# Substitutions in a minibinder against Trichoderma carbonic anhydrase

The target is a carbonic anhydrase from the fungus Trichoderma, an enzyme that interconverts carbon dioxide and bicarbonate. The site spans a helix, strands and neighboring loops near its C-terminus, where nonpolar side chains lie among polar and charged ones.

Target sequence: MAPPTWTELLEGNRVYAETQHKPAALIGQPGFEIPSVMIFTCIDFRASAEALLGMKGDEAFVVRNPGGRITTGIQSLLFVDTLTGGQALKDIVIIHHFDCGCTHITDDVIKDALKAKSPELGAEIDKMAFGTYSAKNMQQHINNIETDIKFLKDSPLVREELKERVHAYIFDLQSGKLVAVPINN

Starting minibinder, 89 residues: SDAELMDKALHIIAELFESAEDGDPEKFREYMKKFMELMEELEEIGNDELYDFMHEYMKRLVKYDGLAEEFKEIIKEFSDEYGVDFSNN

Modelled complex:
């Protein structure tokens, strides 16, 4: 079966709005509840946090980027924590997965390709971070998780209480299991 | 198959973590035995990738402050018995 087209996906909204949707509370209105968990995970379509945790879409903040990286997604954390006055977020979760696309290409390869198309933008391209990392061996997924956690914990911009409640997992696409990575908080 | 071995490894790791959290040393010992036997199988068939992942995972687990000393001692017993070092230096 081919993946759906945008037109087919948009038709899904008509059905959703008519049959499933429950009105969301507006900001500042009764019933508006802010989740206490922020999950960093990959943009990989095989590793949806909502699906693998069996959660509803409003039960956590989910930050998706290539590799599920805290380093490239830190602004989302700072945005939410600032917006909520440090009163909502309690747990920071990182979920990487085996067979991540970020382990099949490097930032340098991406940058070289972009510069070939737009050589005049070289300096701007050099400033980009795409979150790729080496995982030639499976254990390197653990190493990269530890790199991201160190980045989080070393940052003076991250509220200290959040650094005490960091959780890490690797998702296996074949079994559907999460492997807990021990984190000293 | 490689997929079956991976699924088995992840199951063993999950049970080790859960039994330690539950304070169940008998279950932890059961799964440590399975862990070490799988590592022997992986070494014999040459699945270095999964072997190294399991080895690195256990090195992290030994350093985990949330792991009670009783369980660290169990890991050391199996490390000594099977001749596989999990110390981090």
């Amino acid at each position: 079966m081919a993946p759906p087209t945008w037109t087919e996906l948009l038709e899904g909204n008509r059905v959703y709005a008519e049959t499933q949707h429950k009105p969301a509370a507006l900001i500042g209105q009764p019933g508006f509840e802010i989740p206490s968990v922020m999950i960093f995970t990959c943009i990989d379509f095989r590793a949806s946090a909502e699906a693998l945790l069996g959660m509803k879409g409003d039960e956590a903040f989910v930050v998706r980027n290539p590799g599920g990286r805290i380093t490239t997604g830190i602004q989302s954390l700072l945005f939410v924590d600032t917006l909520t006055g440090g009163q909502a977020l309690k747990d920071i979760v990182i979920i990487h997965h085996f067979d991540c696309g970020c382990t099949h290409i490097t930032d340098d390869v991406i940058k070289d390709a972009l510069k070939a198309k737009s050589p005049e933008l070289g300096a701007e391209i050099d400033k980009m971070a795409f979150g790729t990392y080496s995982a030639k061996n499976m254990q390197q997924h653990i190493n990269n998780i530890e790199t991201d956690i160190k980045f989080l914990k070393d940052s003076p911009l991250v509220r200290e209480e959040l650094k005490e409640r960091v959780h890490a997992y690797i998702f296996d696409l074949q079994s559907g299991k999460l492997v807990a990575v021990p984190i000293n908080n | 198959s490689d997929a079956e071995l991976m699924d088995k490894a992840l199951h063993i790791i999950a049970e080790l973590f859960e039994s330690a959290e539950d304070g169940d040393p008998e279950k932890f010992r059961e799964y440590m035995k399975k862990f070490m036997e799988l590592m022997e199988e992986l070494e014999e068939i040459g699945n270095d990738e999964l072997y190294d992942f399991m080895h690195e995972y256990m090195k992290r687990l030994v350093k985990y402050d949330g792991l009670a000393e009783e369980f660290k001692e169990i890991i050391k017993e199996f490390s000594d018995e099977y001749g596989v070092d999990f110390s981090n230096n």

In the starting design, the binder's helix 3 sets Phe53 against the target's Phe98, Met138, Gln139 and Ile142. Binder Tyr57 lies along target Val179, Ala180 and Pro182 and hydrogen-bonds to the Ala180 backbone. Helix 1 and the loop after helix 3 supply further contacts.

However plausible they look, all structures and binding effects here are computed rather than measured. Each mutant is made from, and compared with, the best design so far, called the template.

## D65E

What happens when Asp65, in the binder's loop after helix 3, is lengthened to glutamate?

Predicted binding is essentially unchanged, and the template stays. Both residues rest against target Asn184 and hydrogen-bond to it through their own backbone. A backbone bond need not depend on side-chain length, which may explain the tolerance.

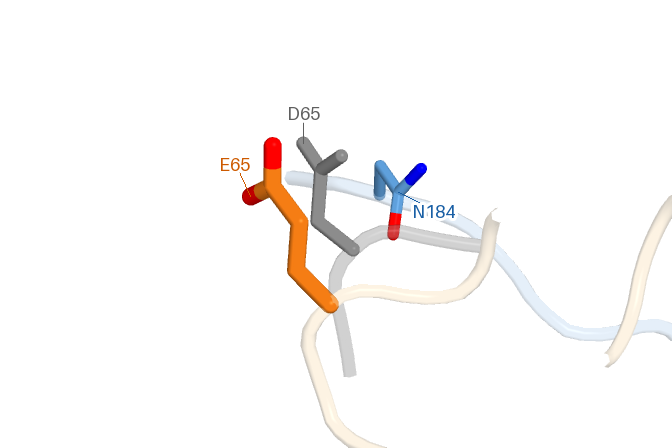
D65E is shown beside target Asn184, with the old side chain in gray, the new one in orange and the target in blue. Only one of the repeated predictions is pictured each time, with dashes for its possible hydrogen bonds; the description keeps to bonds found in a majority of the models.

## R60N

How does the binder fare with asparagine in place of Arg60 on helix 3?

This substitution is computed to be unfavorable and is dropped. Arginine lies against target Ile142 and Glu146, forms a salt bridge with Glu146 and hydrogen-bonds to Asn143. Asparagine makes no lasting contact, probably because it is too short to reach these partners.

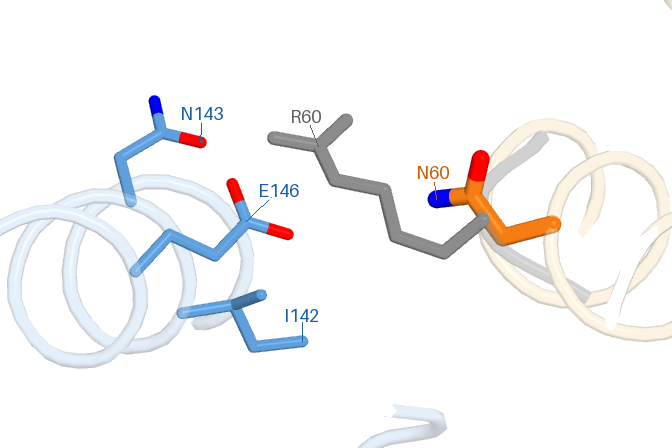
R60N is shown with target Ile142, Asn143 and Glu146.

## Y64Q

What follows from changing the binder's loop residue Tyr64 to glutamine?

Predicted binding is greatly reduced, so tyrosine stays. Tyr64 covers target Pro182 and Ile183, whereas the mutant cannot be placed reliably on the target. A broad aromatic ring likely suits this nonpolar surface better than a flexible, polar amide.

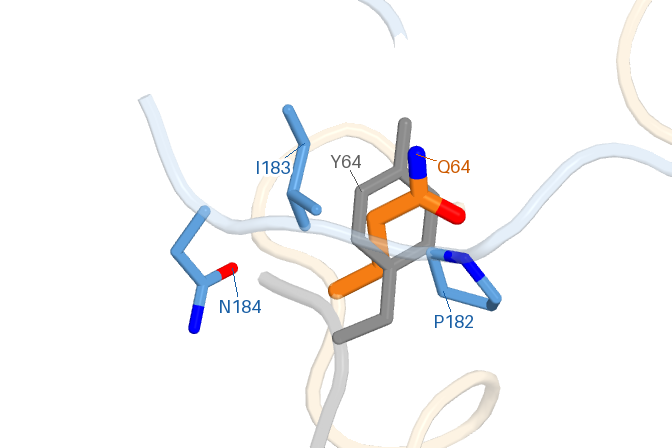
Y64Q appears with target Pro182, Ile183 and Asn184.

## M6F

What is the effect of replacing Met6, on the binder's helix 1, with phenylalanine?

The change is predicted to be damaging and is not kept. Either side chain meets target Phe98 and Met138. Elsewhere, binder Glu49 gains contact with target Asn137, and binder Phe53 loses target Gln139. These shifts do not clearly explain the result, though a rigid ring may fit less easily than flexible methionine.

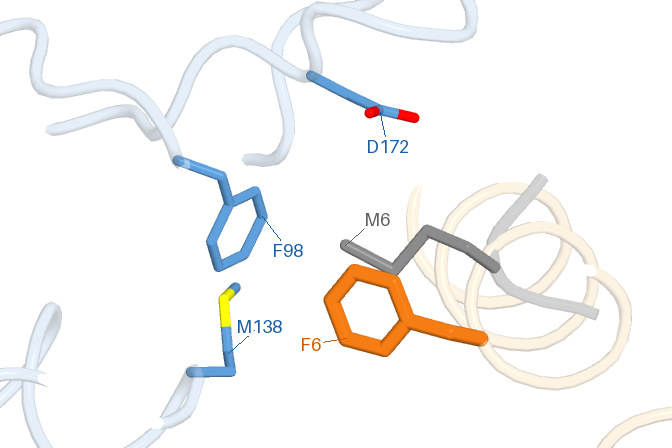
M6F is drawn with target Phe98, Met138 and Asp172.

## E49D

What happens when Glu49, on the binder's helix 3, is shortened to aspartate?

Predicted binding is improved, and this mutant becomes the template. Glutamate simply leans on target Met138, while aspartate keeps that contact and adds a hydrogen bond to its backbone. The shorter side chain probably positions the same carboxylate better, with less flexibility to lose. The gain comes even though binder Phe53 loses touch with target Gln139.

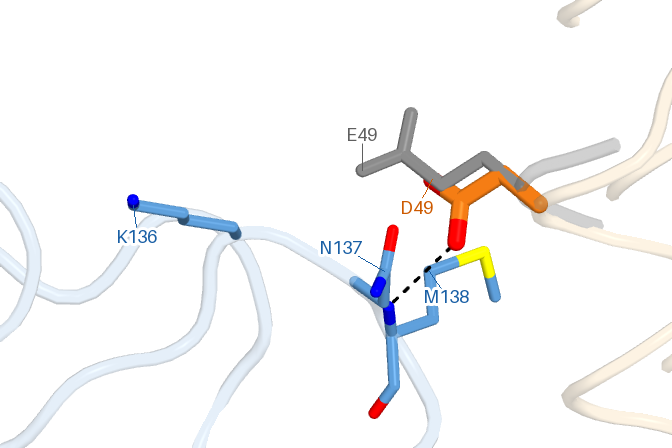
E49D is shown with target Lys136, Asn137 and Met138.

## D65F

How does phenylalanine serve in place of the binder's loop residue Asp65?

It is computed to be unfavorable, so aspartate remains. Phenylalanine finds no stable partner, and the backbone hydrogen bonds from binder positions 63 and 65 to target Asn184 both disappear. Binder Arg60 gives up target Asn143 and, along with binder Leu61, engages target Pro182. Those new contacts apparently cannot offset the loosened loop.

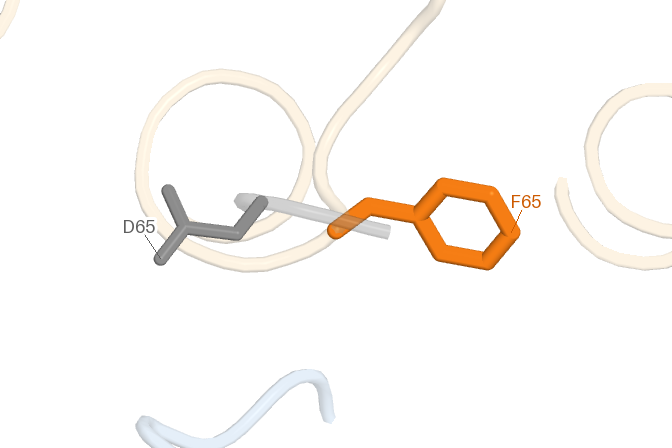
D65F is shown with the old binder laid onto the new pose and no target residue close enough to draw.

## F53Y

What does adding a hydroxyl to Phe53, on the binder's helix 3, do?

Tyrosine is predicted to be severely damaging and is discarded. Phe53 nestles among target Phe98, Met138 and Ile142, but the mutant has no dependable bound position. A likely reason is the cost of burying a hydroxyl among side chains that offer it no good hydrogen bond.

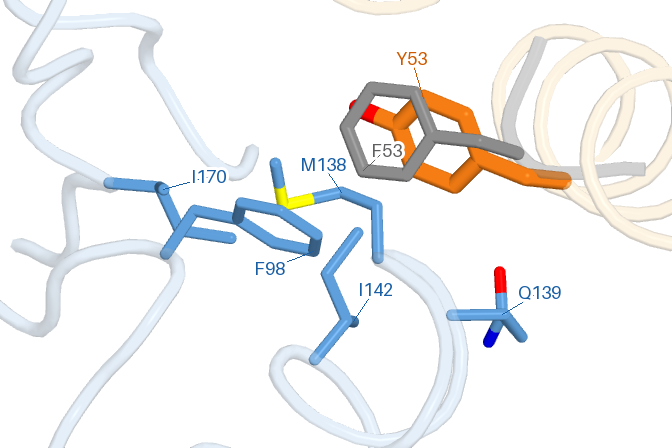
F53Y is drawn among target Phe98, Met138, Gln139, Ile142 and Ile170.

## F53L

And if the same Phe53 becomes leucine?

Predicted binding is sharply reduced, and the template keeps phenylalanine. In place of the ring's fit against target Phe98, Met138 and Ile142, no trustworthy complex emerges. Leucine is nonpolar too, so this mutant and F53Y together suggest that the pocket needs both the ring's shape and its lack of polarity.

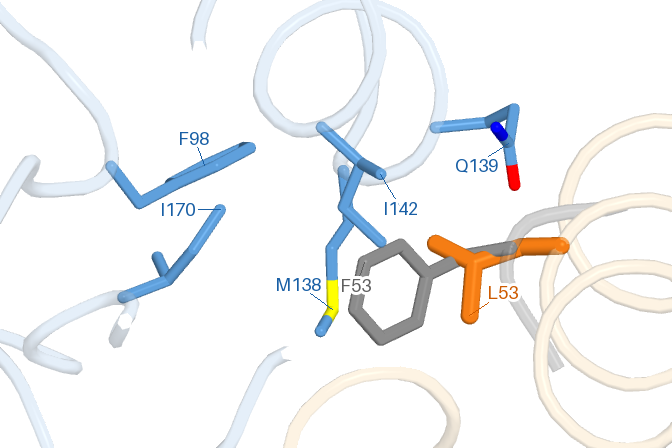
F53L is drawn among target Phe98, Met138, Gln139, Ile142 and Ile170.

## I13T/F17Y/L61V

What results from combining I13T and F17Y on the binder's helix 1 with L61V on helix 3?

The combination is computed to be highly unfavorable, and none of it is kept. In the template, Phe17 rests on target Ala180, while Ile13 and Leu61 graze target Val179 and Pro182, respectively. The mutant's placement is uncertain. Added polarity and lost bulk could disturb the interface or the binder's own core, but no single substitution can be blamed.

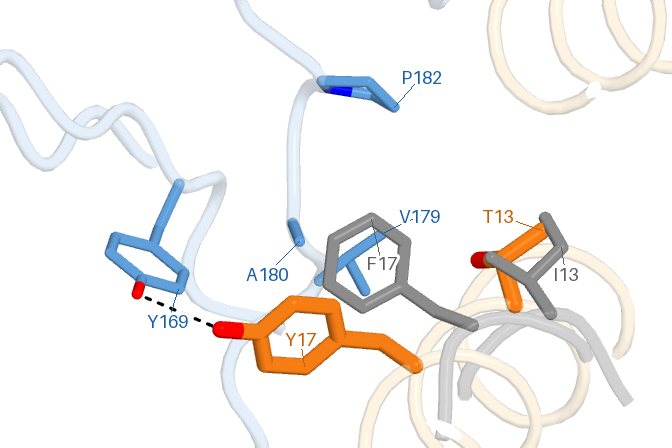
F17Y and I13T are shown with target Tyr169, Val179, Ala180 and Pro182.

## E56N

What if Glu56, on the binder's helix 3, becomes a shorter, neutral asparagine?

The substitution is predicted to be tolerated, without a gain that would change the template. Both residues touch target Gln139, so the charge seems dispensable. Changes elsewhere may cancel out: binder Leu10 and Phe17 gain target Phe98 and Pro182, respectively, while binder Asp7 loses its salt bridge to target Lys177 and approaches the like-charged Asp172.

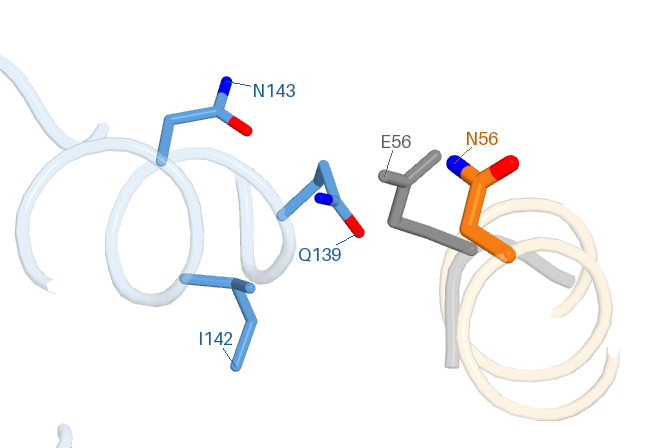
E56N appears with target Gln139, Ile142 and Asn143.

## E56H

How does histidine do at the same position?

Predicted binding is reduced, so Glu56 stays. Histidine still meets target Gln139, but binder Arg60 trades target Ile142 and Asn143 for Val181 and Pro182. The bulky ring may nudge its neighbor aside, although the contacts alone do not account for the loss.

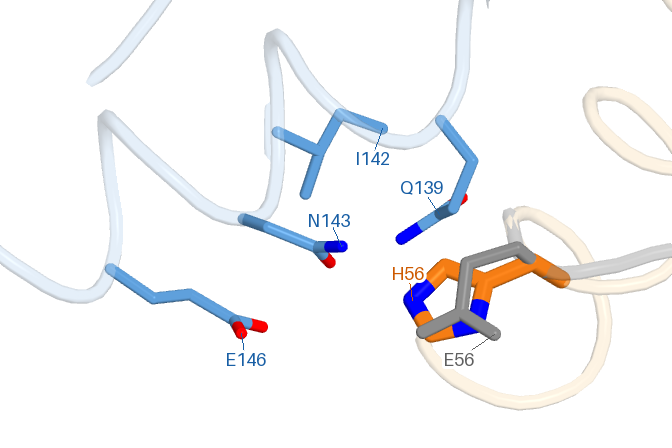
E56H appears with target Gln139, Ile142, Asn143 and Glu146.

## R60L

What comes of exchanging the binder's charged Arg60 for nonpolar leucine?

Predicted binding is about the same, and the template retains arginine. Leucine gives up the polar bonds to target Asn143 and Glu146 but sits against Ile142 and Pro182, while binder Lys63 takes over the salt bridge to Glu146. Nonpolar contact and this replacement bridge may explain why leucine is accepted where asparagine is not.

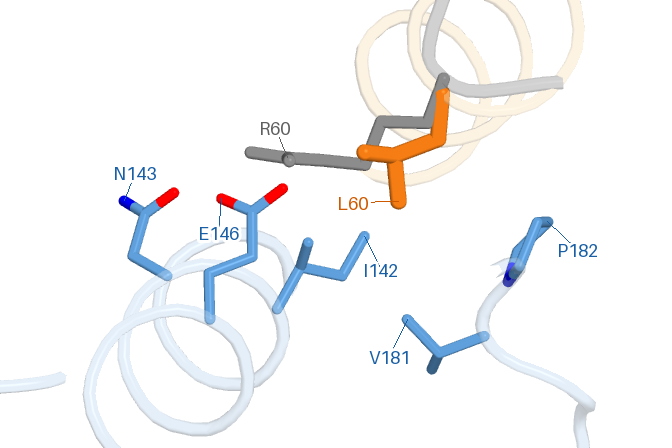
R60L is shown with target Ile142, Asn143, Glu146, Val181 and Pro182.

## M6D/H55K/Y64D

How does the binder respond to aspartates at Met6 and Tyr64, together with lysine at His55 on helix 3?

This set is predicted to be very damaging and is left behind. In the template, Met6 contacts target Phe98 and Met138, Tyr64 contacts target Pro182 and Ile183, and His55 has no consistent partner. The mutant yields no reliable complex. Putting charges against two nonpolar patches is a plausible cause, though the three effects cannot be separated.

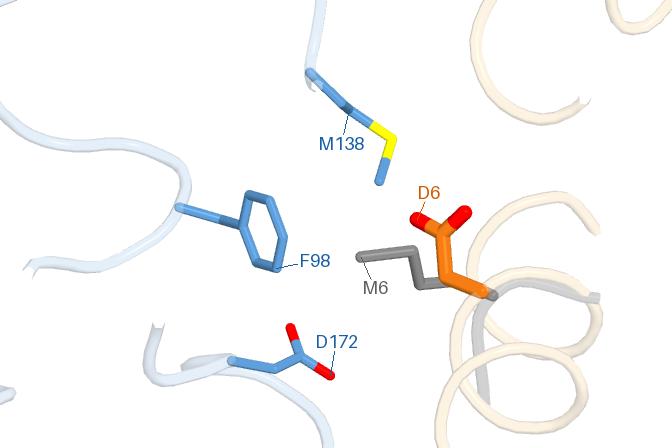
M6D is shown with target Phe98, Met138 and Asp172, with the mutant laid onto the earlier design's pose.

## D7T

What happens when Asp7, on the binder's helix 1, becomes threonine?

The substitution is computed to be favorable and joins E49D in the template. Aspartate forms a salt bridge with target Lys177, whereas threonine only brushes target Asp172, Gln174 and Ser175. Binder Leu10, Phe17 and Arg60 gain target Phe98, Pro182 and Val181, respectively, although Tyr57 and Arg60 lose other contacts. Removing a negative charge near Asp172 may be worth more than the bridge, since a charge feels all its neighbors.

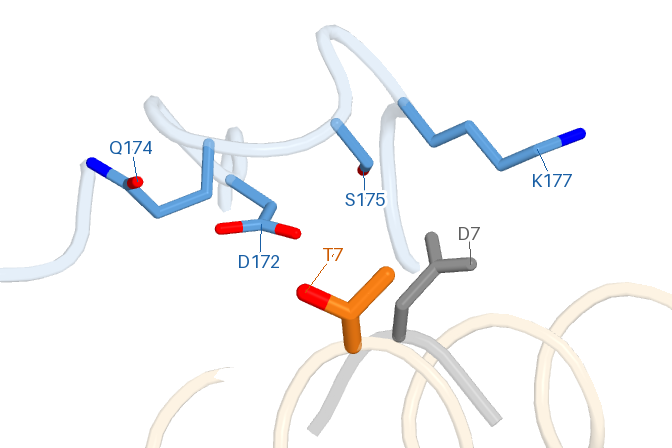
D7T is drawn with target Asp172, Gln174, Ser175 and Lys177.

## I13L

What does swapping Ile13 on the binder's helix 1 for its isomer leucine do?

It leaves predicted binding practically unchanged, and the template stands. Either residue only skims target Val179, which may be why branching matters little. Binder Ala14 gains contact with Val179 and binder Glu18 forms a salt bridge with target Lys177, without evident benefit.

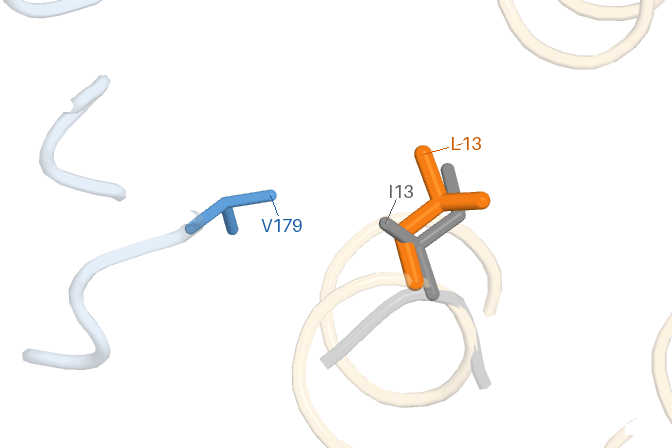
I13L is shown beside target Val179.

## I13L/E56N/S87T

What results when I13L and E56N are combined with S87T, in the binder's C-terminal loop?

Together they are predicted to be advantageous, and all three enter the template. Asn56 keeps glutamate's contact with target Gln139 and adds a hydrogen bond to it. Position 13 still grazes target Val179, and neither serine nor threonine at 87 holds on to the target. Target Lys177 gains a contact with binder Ala14 and a salt bridge with binder Glu18.

The new bonds may contribute, but no substitution can take the credit: I13L alone is neutral, E56N is neutral on an earlier template, and S87T is never tested alone.

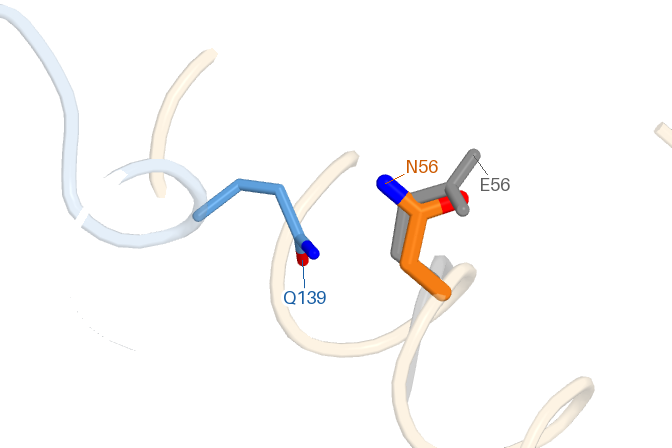
E56N is shown beside target Gln139.

## E49D/D7T/I13L/E56N/S87T

This design is the best overall. Its predicted binding is greatly improved over the start, and its interface is modelled with confidence.

Final sequence: SDAELMTKALHILAELFESAEDGDPEKFREYMKKFMELMEELEEIGNDDLYDFMHNYMKRLVKYDGLAEEFKEIIKEFSDEYGVDFTNN

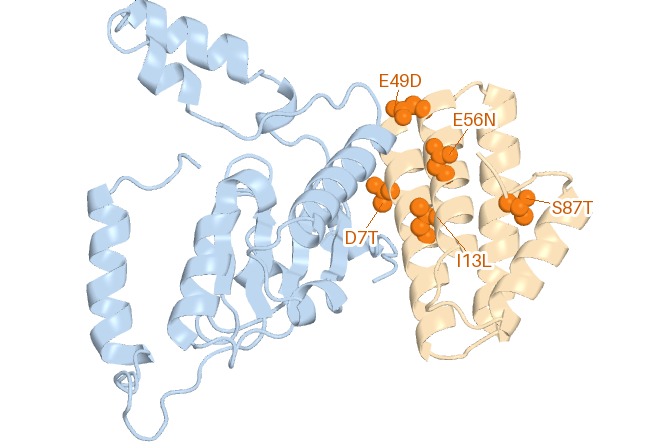
The whole final complex is shown with the target in pale blue, the binder in pale orange and the side chains that differ from the start as orange spheres.

## What this target wants from a binder

The predictions favor an aromatic, nonpolar center: phenylalanine at binder position 53 against target Phe98, Met138 and Ile142, and tyrosine at 64 over target Pro182 and Ile183. Flexible methionine is preferred to phenylalanine at 6. Binder Leu10, Phe17 and Tyr57 extend this surface along target Val179, Ala180 and Pro182, though none is tested alone.

Around that center, they favor short polar side chains: aspartate at 49 for the target's Met138 backbone, neutral threonine at 7 near target Asp172 and, in combination with I13L/S87T, asparagine at 56 facing target Gln139. Position 60 accepts arginine or leucine, with target Glu146 paired to a positive charge either way. Position 65 accepts either acidic residue, both of which preserve the backbone bond to target Asn184.

The predictions disfavor tyrosine or leucine at 53, glutamine at 64, asparagine at 60, histidine at 56, phenylalanine at 65, and combinations that make the binder's nonpolar face more polar or charged.